Editing a nanobody against a Corynebacterium fatty acid metabolism regulator

The target is the fatty acid metabolism regulator protein from Corynebacterium.

Target sequence: MLADSVAAALRAAISEGEYMPGQQLNEVRASERFDCSRNTLRESFAMLAAERIVERISHRGVFIATPDEDFVRDLYLARAAIEPAAARYGTFPDPGELVSLTESAVLSDAPRPLLNQRFHQKLVAGLGSPTLDRTMSHLLARMRLTFLLTLERYPQIHDNHVQPNIELAHLIAQGERDAAADACRADLMRAMDSILRVL

Starting nanobody: QLQLVESGGGLVQAGGSMRLSCAASGTVTMKIAGWHRQAPGKQRELVARIEGDSTYYDDSVKGRFTISRDNTKNTVYLQMNSLKVEDTAVYYCAALARPLGPGGISRVYWGQGTQVTVSS

This is the structural model for those sequences.
Amino acid sequence: MLADSVAAALRAAISEGEYMPGQQLNEVRASERFDCSRNTLRESFAMLAAERIVERISHRGVFIATPDEDFVRDLYLARAAIEPAAARYGTFPDPGELVSLTESAVLSDAPRPLLNQRFHQKLVAGLGSPTLDRTMSHLLARMRLTFLLTLERYPQIHDNHVQPNIELAHLIAQGERDAAADACRADLMRAMDSILRVL
Amino acid sequence: QLQLVESGGGLVQAGGSMRLSCAASGTVTMKIAGWHRQAPGKQRELVARIEGDSTYYDDSVKGRFTISRDNTKNTVYLQMNSLKVEDTAVYYCAALARPLGPGGISRVYWGQGTQVTVSS
Repeated sequence: MLADSVAAALRAAISEGEYMPGQQLNEVRASERFDCSRNTLRESFAMLAAERIVERISHRGVFIATPDEDFVRDLYLARAAIEPAAARYGTFPDPGELVSLTESAVLSDAPRPLLNQRFHQKLVAGLGSPTLDRTMSHLLARMRLTFLLTLERYPQIHDNHVQPNIELAHLIAQGERDAAADACRADLMRAMDSILRVL
Repeated sequence: QLQLVESGGGLVQAGGSMRLSCAASGTVTMKIAGWHRQAPGKQRELVARIEGDSTYYDDSVKGRFTISRDNTKNTVYLQMNSLKVEDTAVYYCAALARPLGPGGISRVYWGQGTQVTVSS
């Protein structure tokens, strides 16, 4: 398995919440899980470290990243550069699908973090850029780690995204694209502030 | 302004039954509706949900609770049978509703909550 494929598989597992912030990765088990050489695994860890999803600590190993204030600020600044632009300029041939996705989180038995991730991935996909799609997948892994770290002190974090996402999807569907971009940015800044208060 | 008003709570003996009602004010279309509950010292948890013909129940209440709605009255009901002491909580109705008229945006509304107390 190529290092890119191993990195993608581990990133997906992190986005699904299979790993906790600060957890040490077992290199033997990871190379067995992904059926890859130790060199391939270490190359994949270098990619994930550049994405700030893992940390390599000399002589101690590889650890899932633990978000701090700078991590969170950088994450939300990056999202604020991309997602409002998608709300303003993205193409959504079936905006009803976007609305339905956000509404499905209301009183849902499905994990709200995954529904939120799907919405934001789909939003950015409207820009039609495979580069931004990949970038967004990297940011979503960092977002998942941030939410896991703060969940105990901020248990409403997942619920607090439901109504803003619904409003954003409706604005896009109604053709109110400037208002959608402004709401998107405001929602991101509000979410960042709320997270920083509980770090 | 749309509001959700719960009624029907109170004190009941274990094994008993109770029906909660949640009425929406105003002219609205309710797309999704349901109930959460919060016991003292615990997090709020989903109890039941209805969307169209689709229903969901938490495992702890399956077979004992039934959610239904009357669209002509903008009301959702939770029939609670075979009540247990563990069902004691504040029950909150919630709904995704869209006010009729141009430019309406769907919003999530919460009721004030109604206390249900099940005594042994």

The structures and outcomes below are all computed predictions, not measurements.

The first candidate changes the binder's glycine 104 to threonine, in CDR3 (numbering runs sequentially along each chain, not by an antibody scheme). The glycine only grazes the target's Gln174. Predicted binding is essentially unchanged. Thr104 finds no lasting partner, so the added side chain seems to offer nothing, and the starting nanobody remains the best design so far.

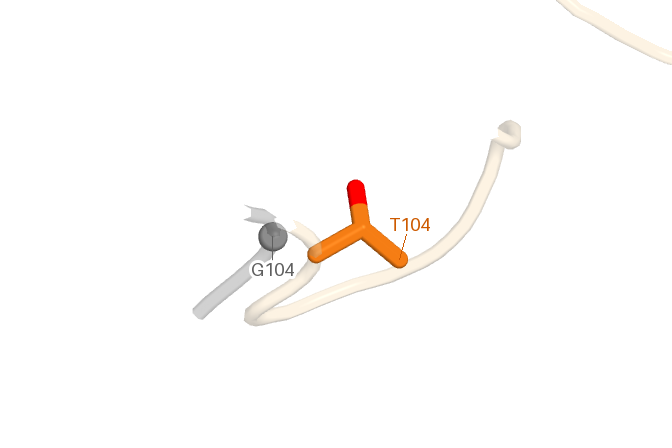
Glycine 104 to threonine, with no target residue near enough to draw; close-ups show the old side chain in gray, the new in orange and target residues in blue. In every panel, a dashed line is a polar contact in that particular model; some don't hold up in repeat predictions, and the text doesn't count them.

The next candidate combines tyrosine 56 to aspartate in CDR2 with arginine 107 to histidine in CDR3. The tyrosine rests on the target's Asp109, while the arginine lies against target Gln163 and forms a salt bridge with Glu167. Together the edits leave predicted binding about the same, and neither is kept. Asp56 loses touch with the target, and His107 gives up the salt bridge but stays against Gln163 and hydrogen bonds to it. The new bond may offset the losses, though the effects of the two edits cannot be separated.

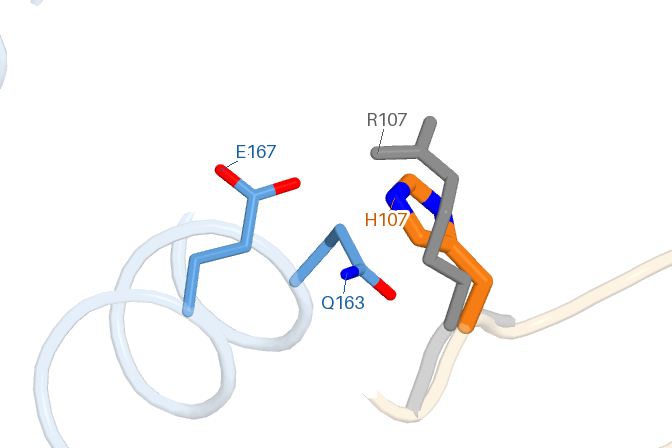
Arginine 107 to histidine, with target Gln163 and Glu167.

Tyrosine 56 to arginine, made alone, again replaces the CDR2 ring that leans on the target's Asp109. Predicted binding is effectively unchanged, so the tyrosine stays. Arg56 does form a salt bridge with Asp109, but such pairs often gain little once the cost of shedding water is paid, and this one may simply match the packing it replaces.

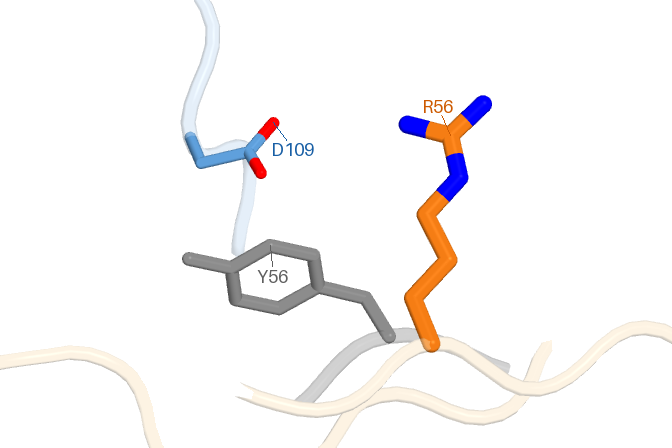
Tyrosine 56 to arginine, with target Asp109.

Back in CDR3, a candidate changes glycine 103 to arginine, where the binder just brushes the target's Gln174. Predicted binding is improved, and this becomes the best design so far. Arg103 also only brushes Gln174, so direct contacts do not explain the gain. Longer-range attraction to the target's nearby Glu176 is one possibility.

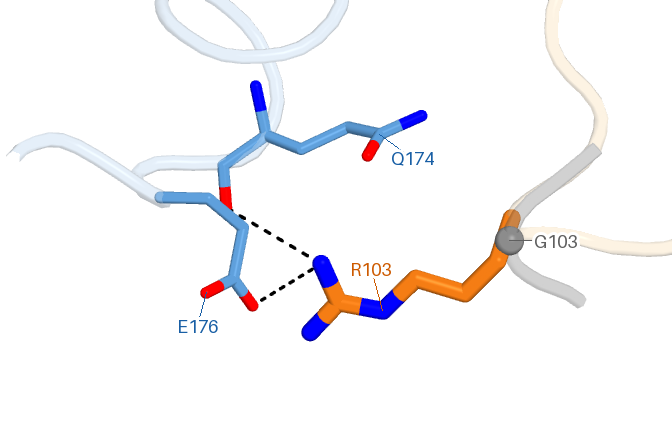
Glycine 103 to arginine, with target Gln174 and Glu176.

With Arg103 carried forward, the next edit is isoleucine 105 to asparagine. This CDR3 isoleucine sits against Glu167 and His170 on a target helix. Predicted binding is sharply reduced, and the edit is dropped. The nanobody can no longer be placed reliably on the target. Isoleucine probably supplies a nonpolar surface for the histidine ring and the glutamate's carbon chain, which a polar amide replaces poorly.

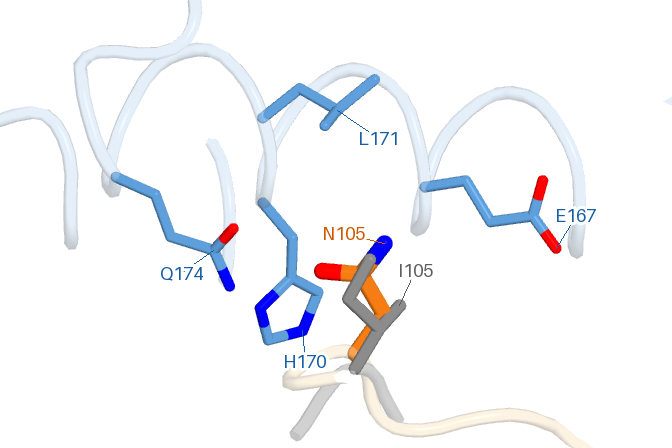
Isoleucine 105 to asparagine, overlaid on the earlier design's pose, with target Glu167, His170, Leu171 and Gln174.

Arginine 107 to glutamate reverses the charge of the CDR3 residue that lies along target Gln163 and pairs with Glu167. This reduces predicted binding, so the arginine stays. Glu107 still touches Gln163 but puts a negative charge beside Glu167. Since the histidine candidate managed without the salt bridge, repulsion is a likelier cause than the missing bridge alone.

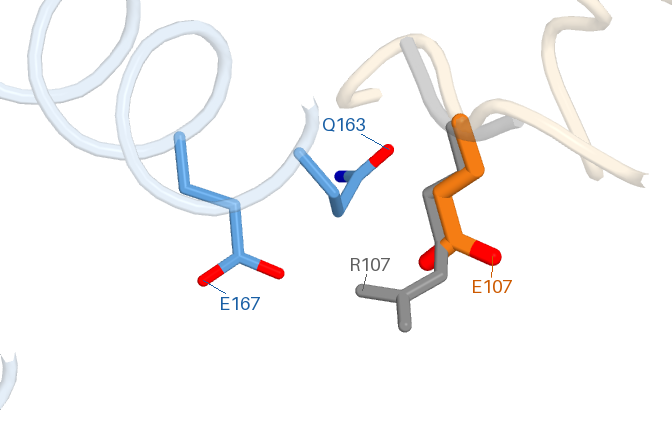
Arginine 107 to glutamate, with target Gln163 and Glu167.

One position along CDR3, a candidate changes valine 108 to isoleucine. The valine's side chain meets the target's Val106, and its backbone hydrogen bonds to target Gln163. The result is improved predicted binding, and Ile108 joins Arg103 in the best design so far. It preserves those contacts and also reaches target Val162 and Ile166, while the binder's Lys31 settles against target Glu103. The extra carbon appears to fill out a hydrophobic patch without disturbing the backbone.

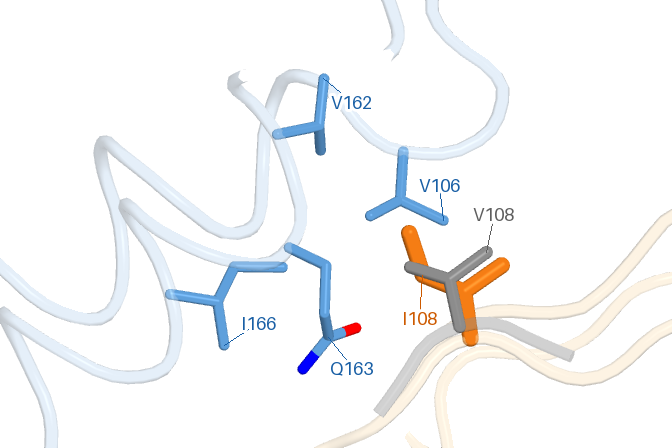
Valine 108 to isoleucine, with target Val106, Val162, Gln163 and Ile166.

Arginine 103 to glycine restores the original CDR3 residue, removing a side chain in only glancing contact with target Gln174. Predicted binding is reduced, and Arg103 is retained. The glycine's contact is just as faint. Elsewhere, binder Ile108 gains contact with target Gln163, but binder Ser106 loses its backbone hydrogen bond to target His170. Arginine has now been favored in both directions, perhaps through its charge or because it leaves the loop less flexible than glycine does.

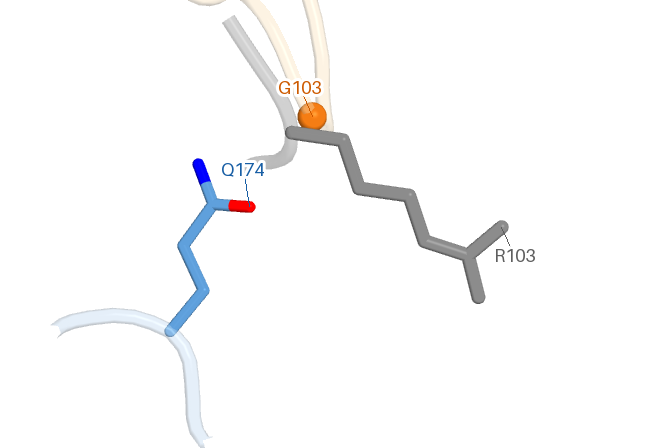
Arginine 103 to glycine, with target Gln174.

Another candidate changes arginine 107 to proline, at the CDR3 position facing the target's Gln163 and Glu167. Predicted binding is greatly reduced, and the edit is discarded. No trustworthy bound arrangement emerges. Proline restricts the backbone and lacks an amide hydrogen, so it plausibly distorts the stretch where binder residues 106 and 108 make backbone hydrogen bonds to Gln163.

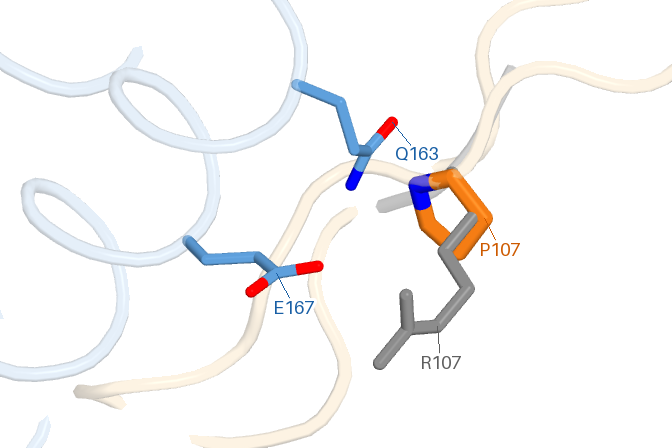
Arginine 107 to proline, overlaid on the earlier design's pose, with target Gln163 and Glu167.

Glycine 104 to alanine adds a methyl group to a CDR3 residue whose backbone, in the best design so far, hydrogen bonds to target Gln174. There is no clear change in predicted binding, so the glycine stays. Ala104 loses that bond and merely skims target His170 and Gln174, while binder Ile108 picks up contact with target Gln163. These small shifts may cancel.

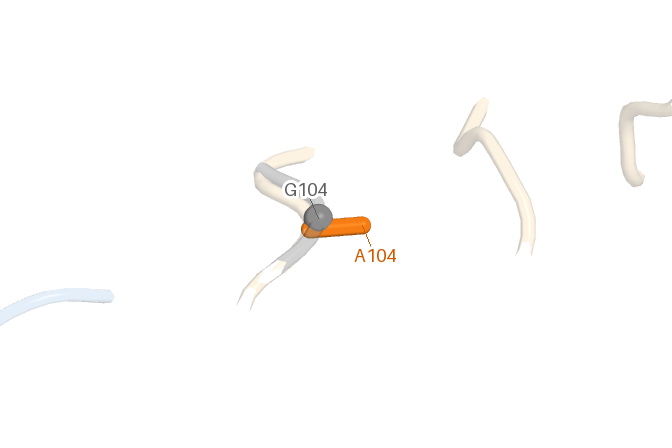
Glycine 104 to alanine, with no target residue near enough to draw.

In CDR2, the next edit is arginine 49 to phenylalanine. The arginine lies against Leu107, in a target loop, and hydrogen bonds to that leucine's backbone. A large reduction in predicted binding follows, and Arg49 is kept. The modelled complex is too uncertain to read contacts from. Phenylalanine could suit a leucine neighbor, but its ring cannot donate the hydrogen bond and may fit poorly where a flexible chain lay.

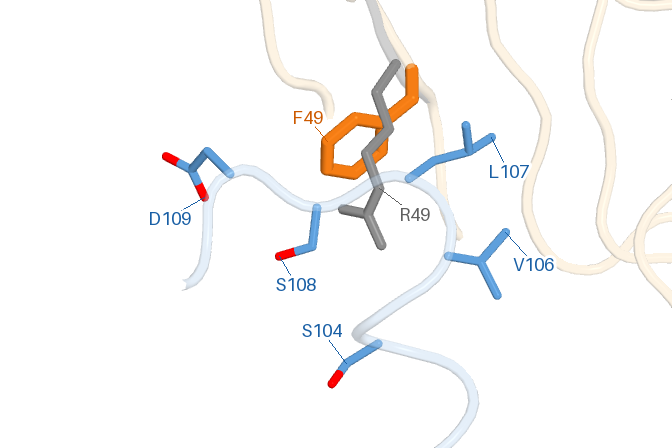
Arginine 49 to phenylalanine, with target Ser104, Val106, Leu107, Ser108 and Asp109.

Two CDR3 edits then come together: glycine 101 to arginine and glycine 104 to alanine. Gly101 has no consistent target contact, and Gly104 makes the backbone hydrogen bond to target Gln174. Predicted binding is improved, and both edits enter the best design so far. Arg101 has no consistent partner either, Ala104 skims target His170 and Gln174, and binder Ile108 again meets target Gln163. Alanine alone made no difference on the same design, which points to Arg101 or the combination. The contacts do not say why, though added positive charge near an acidic site or a stiffer loop could contribute.

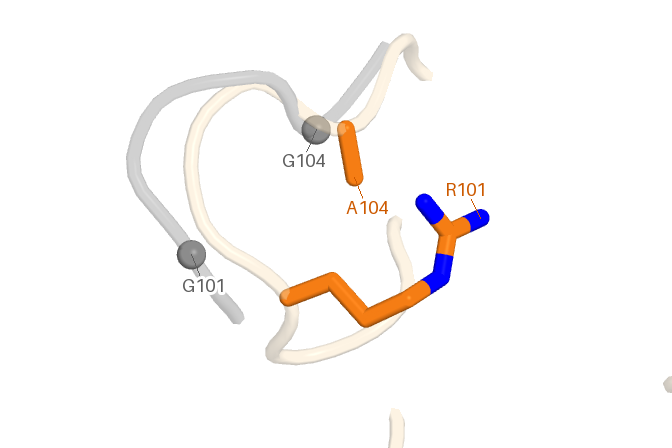
Glycine 101 to arginine and glycine 104 to alanine, with no target residue near enough to draw.

On that design, a candidate changes serine 106 to methionine. This CDR3 serine hydrogen bonds to target Glu103 through its hydroxyl and to target Gln163 through its backbone. Predicted binding is severely reduced, so the serine stays. No dependable binding mode is found. Methionine removes the hydroxyl and is probably too long for the space, and either problem could unseat the loop.

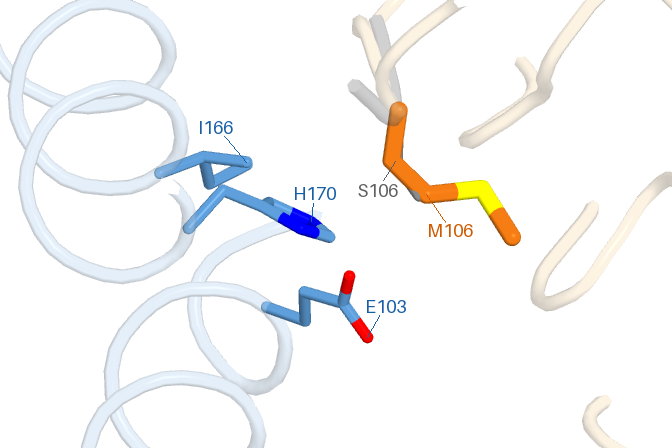
Serine 106 to methionine, overlaid on the earlier design's pose, with target Glu103, Ile166 and His170.

Alanine 33 to leucine enlarges a CDR1 residue that lightly touches the target's Leu107. Here predicted binding is reduced, and the alanine is retained. Leu33 touches Leu107 just as lightly, so the contacts leave the loss unexplained. The extra bulk may crowd neighboring binder residues.

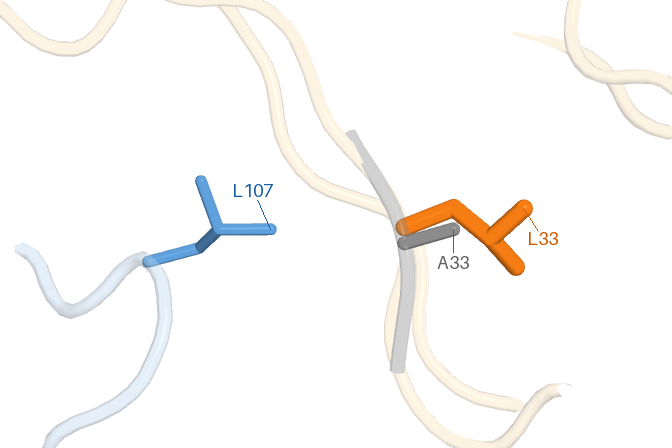
Alanine 33 to leucine, with target Leu107.

Arginine 49 to glycine edits the CDR2 residue that rests on target Leu107, bonds to its backbone and by now also forms a salt bridge with target Asp109. Predicted binding is reduced by a wide margin, and the edit is not kept. Gly49 hardly reaches Leu107. The binder's His36 and Ala94 also lose that leucine, and its Tyr56 loses Asp109, although framework Arg44 gains a salt bridge with target Asp159. Together with the phenylalanine result, this suggests that Arg49 holds the target loop in place for its neighbors.

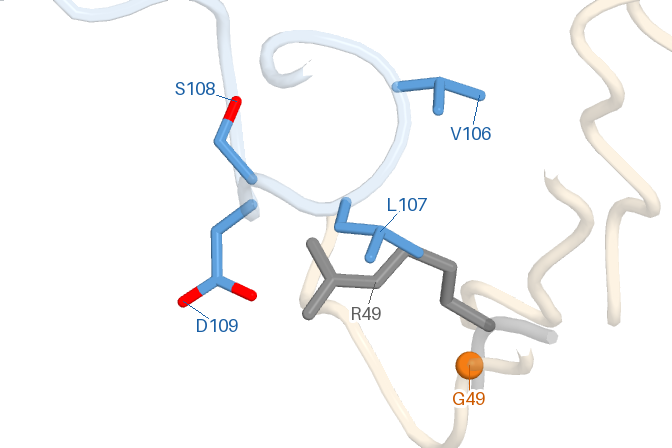
Arginine 49 to glycine, with target Val106, Leu107, Ser108 and Asp109.

The best design overall carries four CDR3 edits: glycine 101 to arginine, glycine 103 to arginine, glycine 104 to alanine and valine 108 to isoleucine. Its predicted binding is greatly improved over the start, with moderate confidence in the modelled interface. In this model Arg103 lies against target Gln174, hydrogen bonds with it and forms a salt bridge with Glu176, which supports the earlier suggestion about charge.

Final nanobody: QLQLVESGGGLVQAGGSMRLSCAASGTVTMKIAGWHRQAPGKQRELVARIEGDSTYYDDSVKGRFTISRDNTKNTVYLQMNSLKVEDTAVYYCAALARPLRPRAISRIYWGQGTQVTVSS

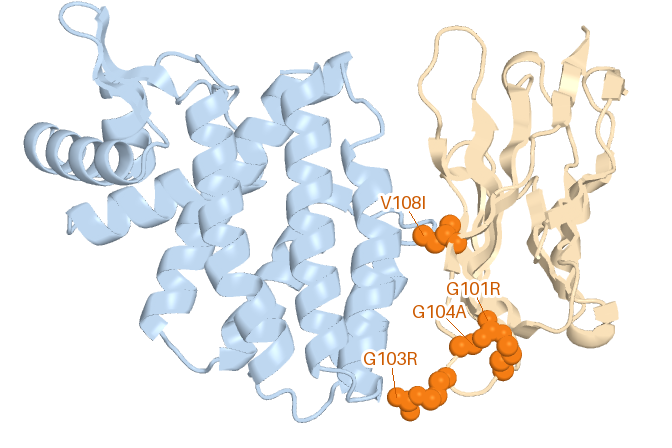
The whole final complex, with the target in pale blue, the binder in pale orange and side chains that differ from the start as orange spheres.

The predictions favor a binder that grips both the target loop around Leu107 and the helix bearing Gln163 and His170. At the loop, binder Ile32, His36, Leu46 and Ala94 surround the leucine, while Arg49 supplies a long, positive hydrogen bond donor. Along the helix, they favor a hydrophobic side chain at binder position 105, a small hydroxyl-bearing one at 106 to reach target Glu103, and isoleucine over valine at 108. Arginine suits binder positions 103 and 107, near target glutamates, and appears useful at 101 alongside Ala104. Positions 56 and 104 tolerate the substitutions tried. The changes to avoid in the binder, by these predictions, are negative charge or proline at 107, a polar replacement such as asparagine at 105, extra bulk at 33 or 106, glycine at 103 and the loss of Arg49.